The target is a gamma-glutamylcyclotransferase family protein from an Alphaproteobacteria bacterium.

Target sequence: MHNIFVYGTLKRGYPNFDTGMGGTAFVGAYRTVELYPLVIGGPWLSPNLIDEPGVGHQVTGEIFTATDEAVEFLDHFEMTHIAIGYRRVERSFEALDGDTVTTAWVYVRDRENIDGAIEELTDTYPLDQRYIIPSKRPKT

Starting nanobody, numbered sequentially along the chain: DVQLQESGGGLVQAGGSLRLSCAASGSITDFEVVGWWRQAPGKEREFVARILNGELIHLADSVKGRFTISIDSAENTLALQMNRLKPEDTAVYYCFASDDDQYWGQGTQVTVSS

Predicted starting complex, target first:
């Protein structure tokens, strides 16, 4: 079992939760211990946690426990097998409603891999109707 | 509007097998994710099995080694082969597909008697 921190469209009530987070169990609401930039960018207007620790804000999100197979599914879902996709890294998170600090895996981006204009966020990704879900994207 | 129609449910004794099928009004291979969820009386709907982009299969721990999920693109159906059924597999089984929206079938009852 692994801890997974989600900050974007995989959060409960967000567009990709049912598609991506099946077979996981909710743990609680957390935020990053370190500051990170959180941006909307790319052709699909996706949320991105930029792997630049110490810059930006403590980003809020949710931790789930996941099996190895659920993590494998999420790795493909986040396209970690190609260079322009998200990378899975281990970082530290603190509970919003307590003093608990834990490690969890999180999907991050490198700023250079985000094509086009970006929009800076602060600590939280809101429900954003501009997000283009995978099924609305061009295939060929 | 996409429509999903499950079939193949029924009553079976513990240790038996059933094969569920889900027909889609659109092309089943055009969905990013297709899968099966189930709901027992008084419980939350729970994940059973799914396929990402017709290639990556994920099964819930409770069904691994017993259930198999597959797509038949020629028949345009999603299947769930259920072997070595247990009473705790008793539930309504829902076909799920995700593209522009999320689509659920109406469900098919599976009852496993002890």
């Amino acid at each position: 079992m692994h801890n997974i921190f989600v900050y974007g469209t995989l959060k409960r009530g967000y567009p990709n939760f049912d598609t991506g987070m099946g077979g996981t169990a909710f743990v609680g609401a957390y935020r990053t211990v370190e500051l990170y930039p959180l941006v909307i960018g790319g052709p699909w207007l996706s949320p991105n946690l930029i792997d630049e620790p110490g810059v930006g804000h403590q980003v809020t999100g949710e931790i789930f426990t996941a099996t190895d197979e659920a993590v494998e599914f999420l790795d493909h879902f986040e396209m970690t097998h190609i260079a322009i996709g998200y990378r899975r890294v281990e970082r530290s998170f603190e509970a919003l409603d307590g003093d608990t600090v834990t490690t969890a895996w999180v999907y991050v981006r490198d700023r250079e891999n985000i094509d086009g204009a970006i929009e800076e966020l602060t600590d939280t990704y809101p429900l954003d109707q501009r997000y283009i879900i995978p099924s609305k994207r061009p295939k060929t | 509007d996409v429509q999903l129609q499950e079939s193949g449910g029924g009553l079976v004794q513990a240790g038996g097998s059933l094969r569920l099928s889900c027909a889609a009004s659109g092309s089943i291979t055009d969905f990013e994710v297709v899968g099966w969820w189930r709901q027992a009386p008084g419980k939350e709907r729970e994940f059973v099995a799914r396929i990402l982009n017709g290639e990556l299969i994920h099964l819930a721990d409770s069904v691994k080694g017993r259930f198999t999920i597959s797509i038949d693109s020629a028949e345009n159906t999603l299947a769930l082969q259920m072997n070595r059924l247990k009473p705790e597999d008793t539930a309504v089984y829902y076909c799920f597909a995700s593209d522009d929206d999320q689509y659920w079938g109406q469900g098919t009852q599976v009852t496993v008697s002890s």

All structures and binding changes described here come from a model's predictions, not from measurement.

## Design 1

The edits Phe31Tyr and His58Leu are predicted to destabilize the complex greatly. In the starting nanobody, Phe31 in CDR1 has no steady contact, while His58 in CDR2 rests against the target's Glu69 and Ala70. The variant has no reliable pose, so its contacts cannot explain the loss.

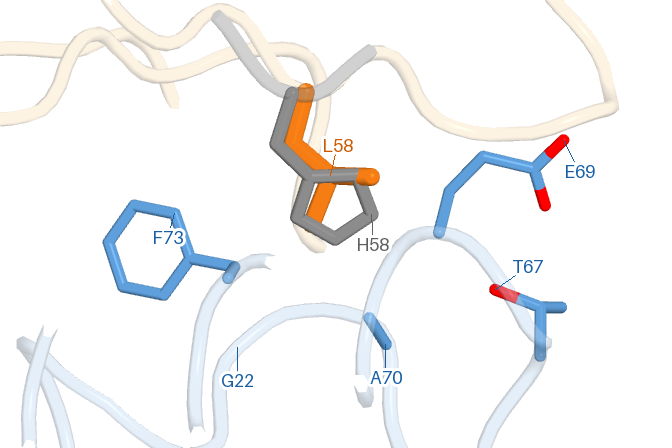
His58Leu near target Glu69, Ala70 and Phe73, with the old side chain gray, the new one orange and target residues blue. Each close-up shows one of several predicted models, with close polar atoms joined by dashes; a bond that most other predictions lack is treated as absent in the text.

## Design 2

With Arg50Ile and Gln102Asp, the nanobody is a far poorer predicted binder. Arg50 in CDR2 hydrogen-bonds to the target backbone at Thr19, Gly20 and Gly22, and Gln102 in CDR3 does so at Pro15. Neither new side chain can ordinarily donate such bonds, a possible cause, although the variant cannot be placed with confidence.

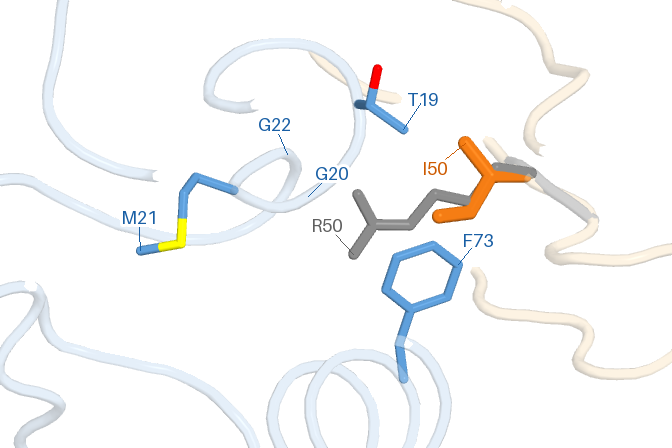
Arg50Ile near target Thr19, Gly20 and Gly22, with the variant laid onto the earlier pose.

## Design 3

Leu52Tyr and Leu56Asn together give a much poorer predicted binder. Both CDR2 leucines lie against the target's Phe73 and His76. Polar asparagine may suit this surface badly, but no dependable pose emerges, and the two effects cannot be separated.

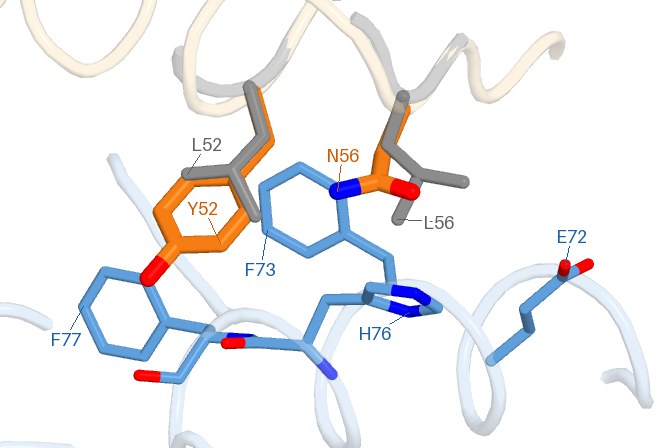
Leu52Tyr and Leu56Asn near target Phe73, His76 and Phe77, with the variant laid onto the earlier pose.

## Design 4

Phe31Tyr, Gly54Glu and Ser98Pro are predicted to stabilize the complex greatly. In CDR3, Ser98 hydrogen-bonds to the target's Thr19, whereas Pro98 makes a backbone hydrogen bond to target Ser135. Tyr31 also reaches Ser135, while position 54 in CDR2 still has no steady contact.

Elsewhere, the binder's Val33 gains contact with target Phe77 and its Asp99 forms a salt bridge with target Lys136, though Gln102 loses its hydrogen bond. Proline restricts the backbone and may hold CDR3 in a favorable shape, but this design alone cannot assign credit. All three edits are carried forward.

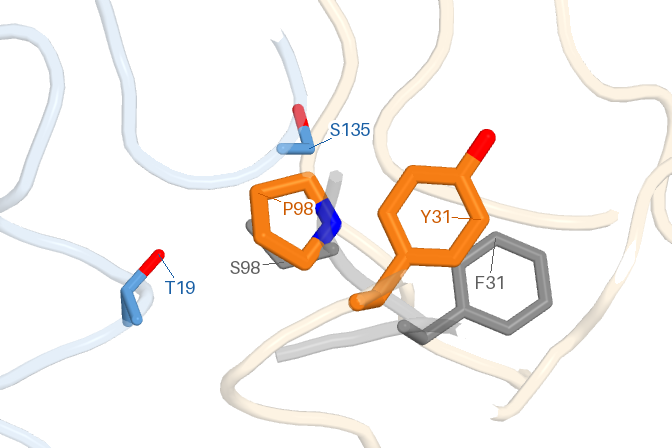
Ser98Pro and Phe31Tyr with target Thr19 and Ser135.

## Design 5

Glu32Asp, Phe96Gly and Asp100Ala make a poorer predicted binder than Design 4, the best design so far. Position 32 in CDR1 trades packing on the target's Phe77 and Pro134 for a salt bridge with Lys139. In CDR3, Gly96 gives up the ring's contact with target Asp18 and Thr19, and Ala100 no longer rests on target Lys136. The binder's Asp101 replaces Asp99 as the partner of Lys136, and Pro98 shifts from Ser135 to Asp18 and Thr19. The new contacts apparently fail to repay the losses.

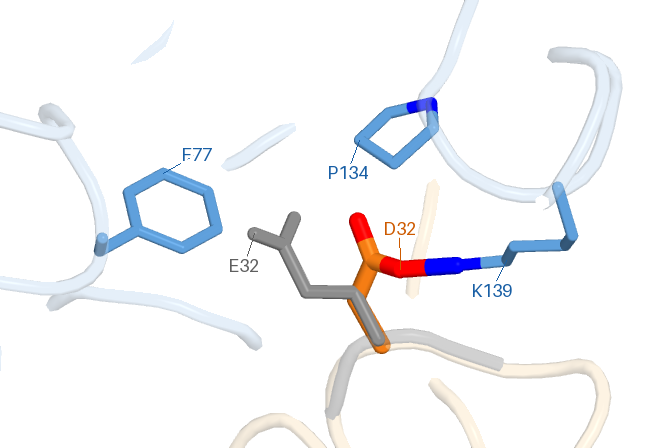
Glu32Asp with target Phe77, Pro134 and Lys139.

## Design 6

Val33Ser alone is predicted to destabilize the complex severely. This CDR1 valine fits against the target's Thr19, Phe73 and Phe77, whereas serine only grazes the first two. A small polar side chain probably leaves this largely hydrophobic patch underfilled.

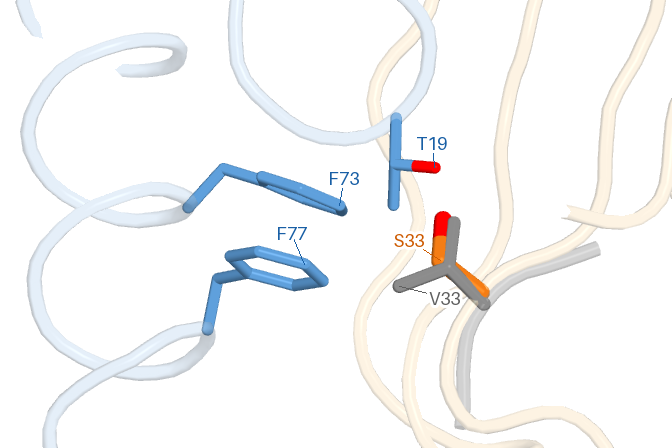
Val33Ser with target Thr19, Phe73 and Phe77.

## Design 7

Combining Asp30Trp with Leu56Phe yields a far poorer predicted binder. Asp30 in CDR1 only brushes the target's Ser135 and Lys139, and tryptophan finds no steady partner. Phe56 keeps leucine's contacts with target Phe73 and His76 and adds Glu72. However, the binder's Tyr31, Glu32 and Phe96 each lose a contact, suggesting that one or both larger rings disturb the wider fit.

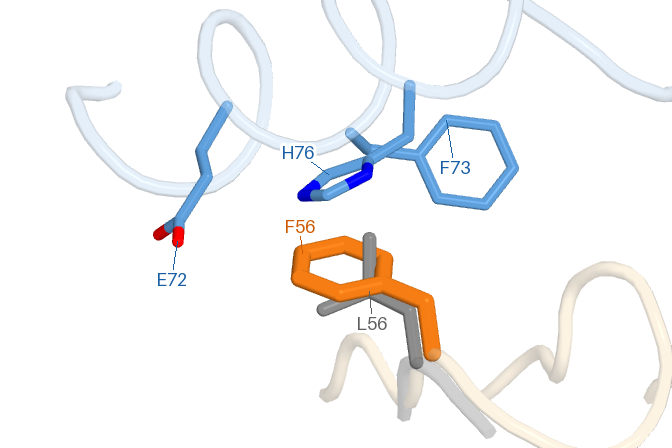
Leu56Phe with target Glu72, Phe73 and His76.

## Design 8

Val33Trp, Arg50Ile and Leu52Ala are predicted to destabilize the complex strongly. All three original residues touch the target's Phe73. Tryptophan may crowd the site, isoleucine cannot make arginine's hydrogen bonds, and alanine offers less surface than leucine. Without a trustworthy pose, these remain possibilities.

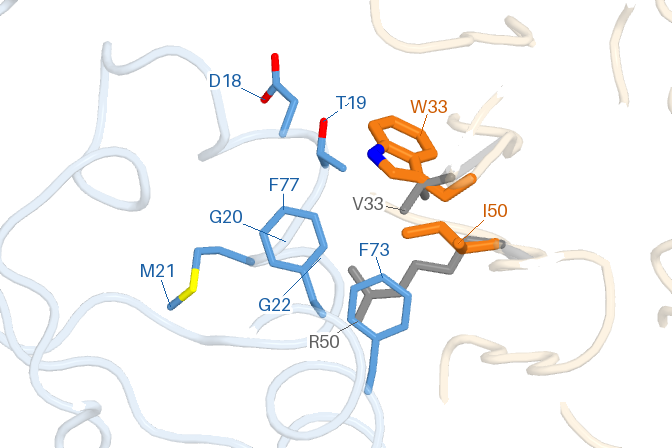
Arg50Ile and Val33Trp near target Thr19, Gly22, Phe73 and Phe77, with the variant laid onto the earlier pose.

## Design 9

The nanobody carrying Arg50Lys, Leu52Tyr and Asp99Thr is a much poorer predicted binder. Lys50 keeps arginine's backbone hydrogen bonds but no longer packs against the target's Gly22. Tyr52 keeps leucine's contacts and adds a hydrogen bond to the backbone of target His76. Neutral Thr99 loses the salt bridge with target Lys136, and the binder's Glu32 leaves target Phe77. These losses may contribute, but no single edit can be blamed.

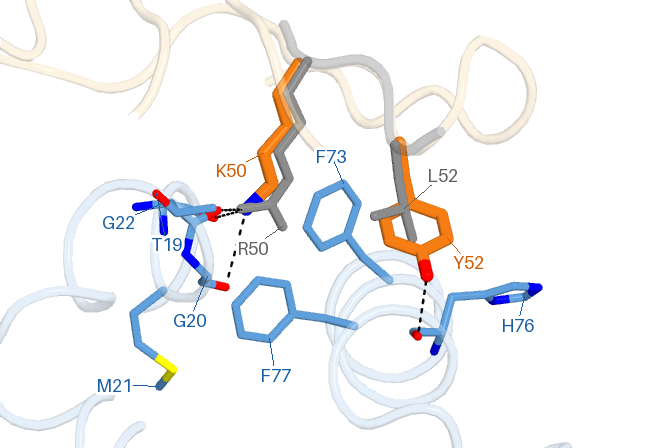
Arg50Lys and Leu52Tyr with target Thr19, Gly22, Phe73 and His76.

## Design 10

His58Leu and Tyr103Arg give a better predicted binder than Design 4. Leu58 retains contact with the target's Glu69 and Ala70 and extends to Phe73, a natural partner for a hydrophobic side chain. In CDR3, Arg103 keeps tyrosine's hydrogen bond to the backbone of target Pro15 and also packs against that residue. The binder's Asp61 no longer sits near the like charge of Glu69.

Both edits are carried forward, their separate shares unknown. The nanobody now contains both edits of Design 1, so their effect appears to depend on the surrounding sequence.

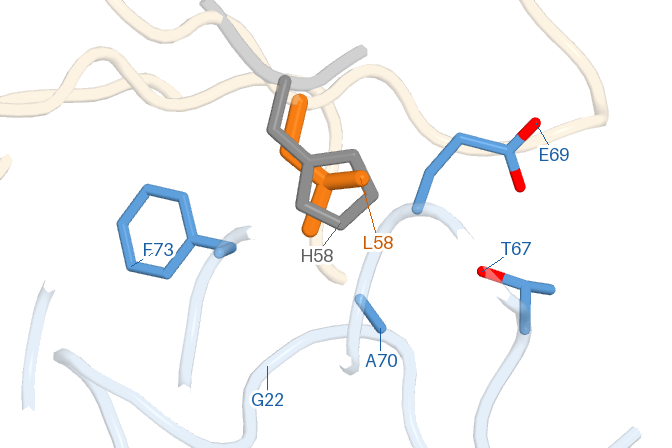
His58Leu with target Glu69, Ala70 and Phe73.

## Design 11

Pro98Ser, a return to the starting residue, is predicted to destabilize the complex greatly. Serine regains its hydrogen bond to the target's Thr19, but the backbone bond to Ser135 disappears. So do three other gains of Design 4: binder Tyr31 on Ser135, Val33 on Phe77 and Asp99 with Lys136. This isolated edit suggests that proline organizes contacts well beyond its own.

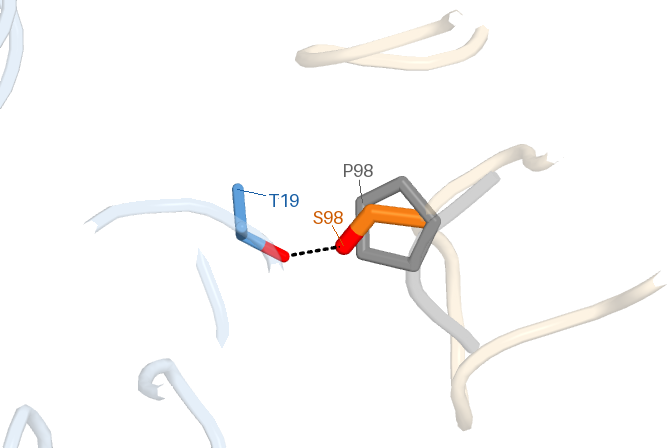
Pro98Ser with target Thr19.

## Design 12

Arg50Ile on its own makes a far poorer predicted binder. Isoleucine still touches the target's Phe73 but loses the hydrogen bonds to Thr19, Gly20 and Gly22, and the binder's Arg103 lets go of target Pro15. Arginine's guanidinium group can serve several backbone carbonyls at once, and hydrophobic contact apparently cannot replace it.

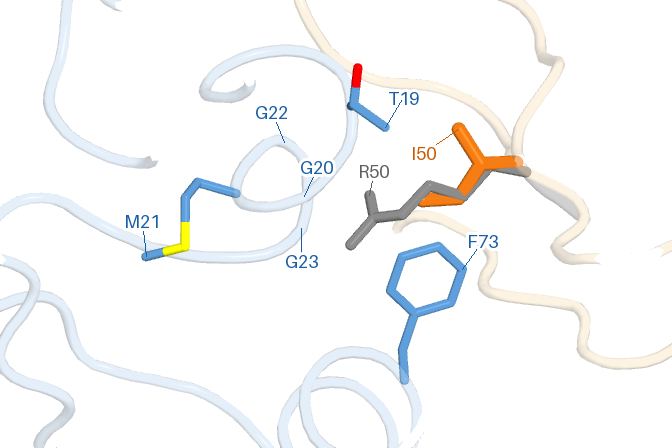
Arg50Ile with target Thr19, Gly20, Gly22 and Phe73.

## Design 13

Asp30Ser leaves predicted binding essentially unchanged. In Design 10, the best design so far, Asp30 forms a salt bridge with the target's Lys139, which serine merely skims. That lysine lies near the end of the chain, where flexibility may make an ion pair worth little. Asp30 is retained.

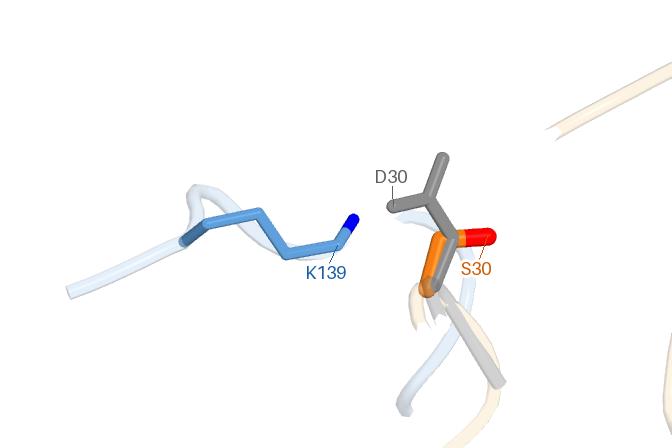
Asp30Ser with target Lys139.

## Design 14

Phe96Tyr is predicted to stabilize the complex. The ring stays against the target's Asp18 and Thr19, and the tyrosine adds a hydrogen bond to Thr19. The binder's Asp100 also gains a salt bridge with target Lys136, although Arg103 loses its packing on Pro15. The benefit probably comes from adding a polar bond while preserving the ring's fit. This becomes the best design so far.

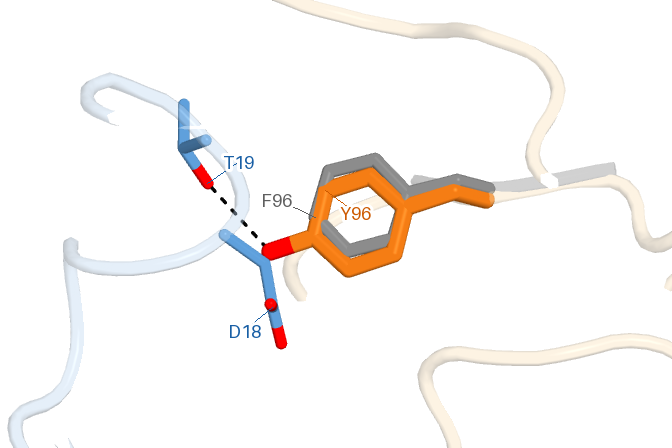
Phe96Tyr with target Asp18 and Thr19.

## Design 15

With Tyr96His, the nanobody is a much poorer predicted binder. Histidine scarcely reaches the target's Asp18 and Thr19, and the hydrogen bonds from binder positions 96 and 103 are both lost. Since phenylalanine serves here and tyrosine does better, the site seems to need a six-membered ring's reach first and a polar group second.

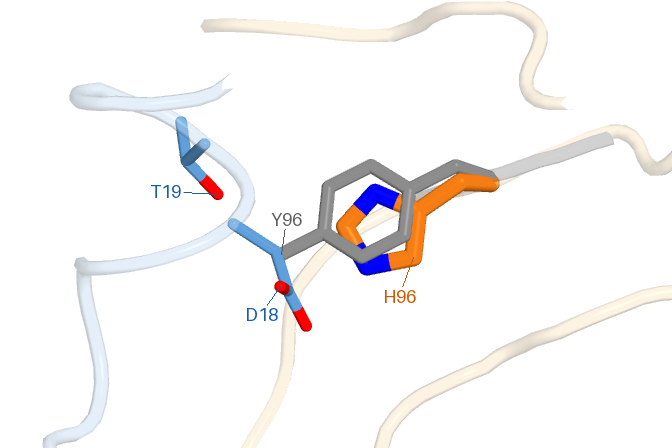
Tyr96His with target Asp18 and Thr19.

## Design 16

Arg103Thr is predicted to destabilize the complex. Arginine hydrogen-bonds to the backbone of the target's Pro15, while threonine makes no lasting contact. Tyrosine makes this bond too, suggesting that the position needs a hydrogen-bond donor on a long side chain.

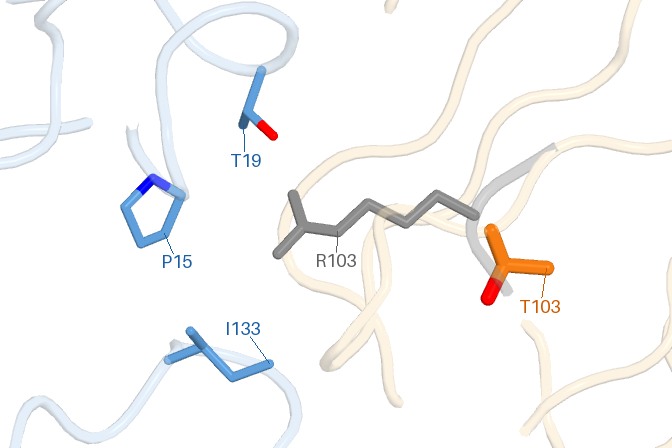
Arg103Thr with target Pro15, Thr19 and Ile133.

## Design 17

Glu32Leu has little effect on predicted binding. Leucine lies against the target's Phe77 and Pro134 just as glutamate does, so the contact probably relies on the side chain's carbon atoms rather than its charge. Glu32 is retained.

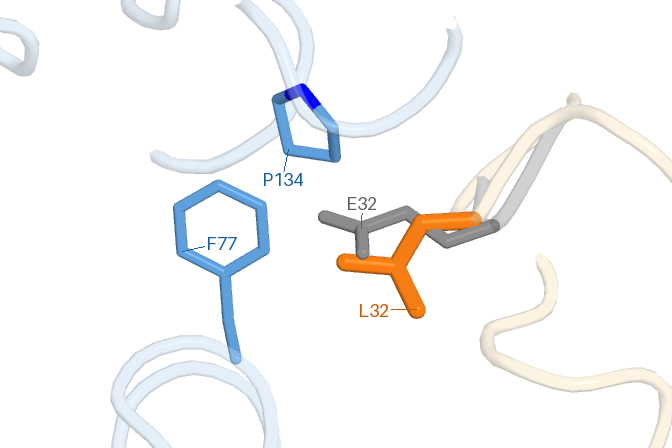
Glu32Leu with target Phe77 and Pro134.

## Design 18

Asp100Thr gives about as good a predicted binder as Design 14. Threonine loses the salt bridge with the target's Lys136, but the binder's Asp101 takes it over and hydrogen-bonds to target Ser135. This may offset both that loss and the contacts shed by CDR1 residues 30 to 32. Asp100 is retained.

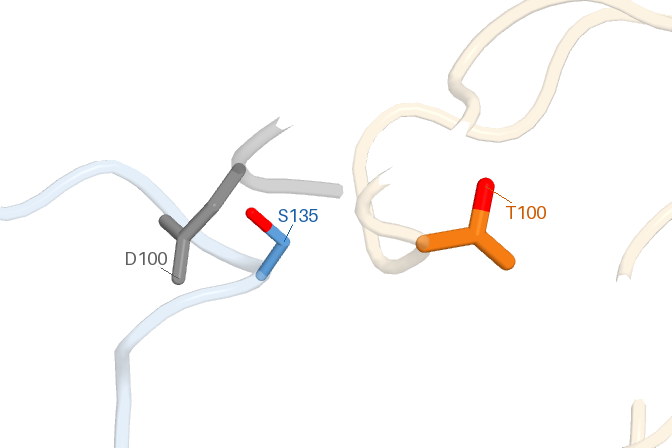
Asp100Thr with target Ser135, with the old binder laid onto the new pose.

## What the target favors

Design 14 is the best overall, a far better predicted binder than the starting nanobody, with a confidently modelled interface. It carries Phe31Tyr, Gly54Glu, His58Leu, Phe96Tyr, Ser98Pro and Tyr103Arg.

Final sequence: DVQLQESGGGLVQAGGSLRLSCAASGSITDYEVVGWWRQAPGKEREFVARILNEELILLADSVKGRFTISIDSAENTLALQMNRLKPEDTAVYYCYAPDDDQRWGQGTQVTVSS

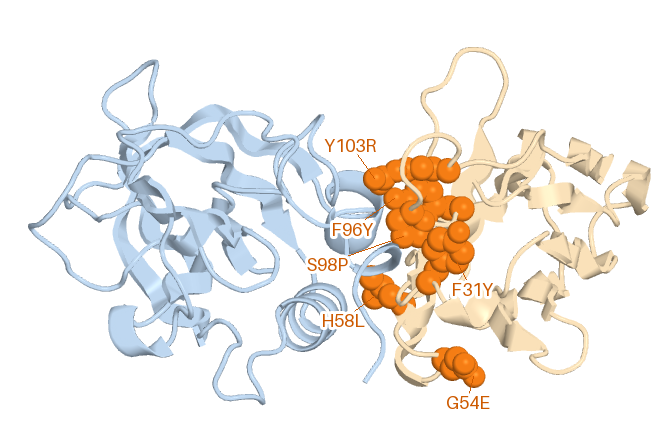
The final complex, with the target pale blue, the binder pale orange and side chains that differ from the start as orange spheres.

The predictions favor hydrophobic side chains of moderate size over the target helix bearing Phe73 and Phe77. The binder's Val33 has the clearest support, while leucines 52, 56 and 58 are tested only alongside other edits. Beside this patch, the target backbone from Thr19 to Gly22 favors hydrogen-bond donors, supplied by the binder's Arg50.

In CDR3, the predictions favor tyrosine at 96 against target Asp18 and Thr19, proline at 98 by Ser135, a long donor at 103 for Pro15, and probably an acidic residue within reach of Lys136. Binder positions 30, 32 and 100 each tolerate the one substitution tested alone.

The edits to avoid are those that put a small polar residue at 33, remove the donors at 50, restore serine at 98, or shorten the side chain at 96 or 103. Larger rings at 30, 33, 52 and 56 also warrant caution, though they appear only in combinations.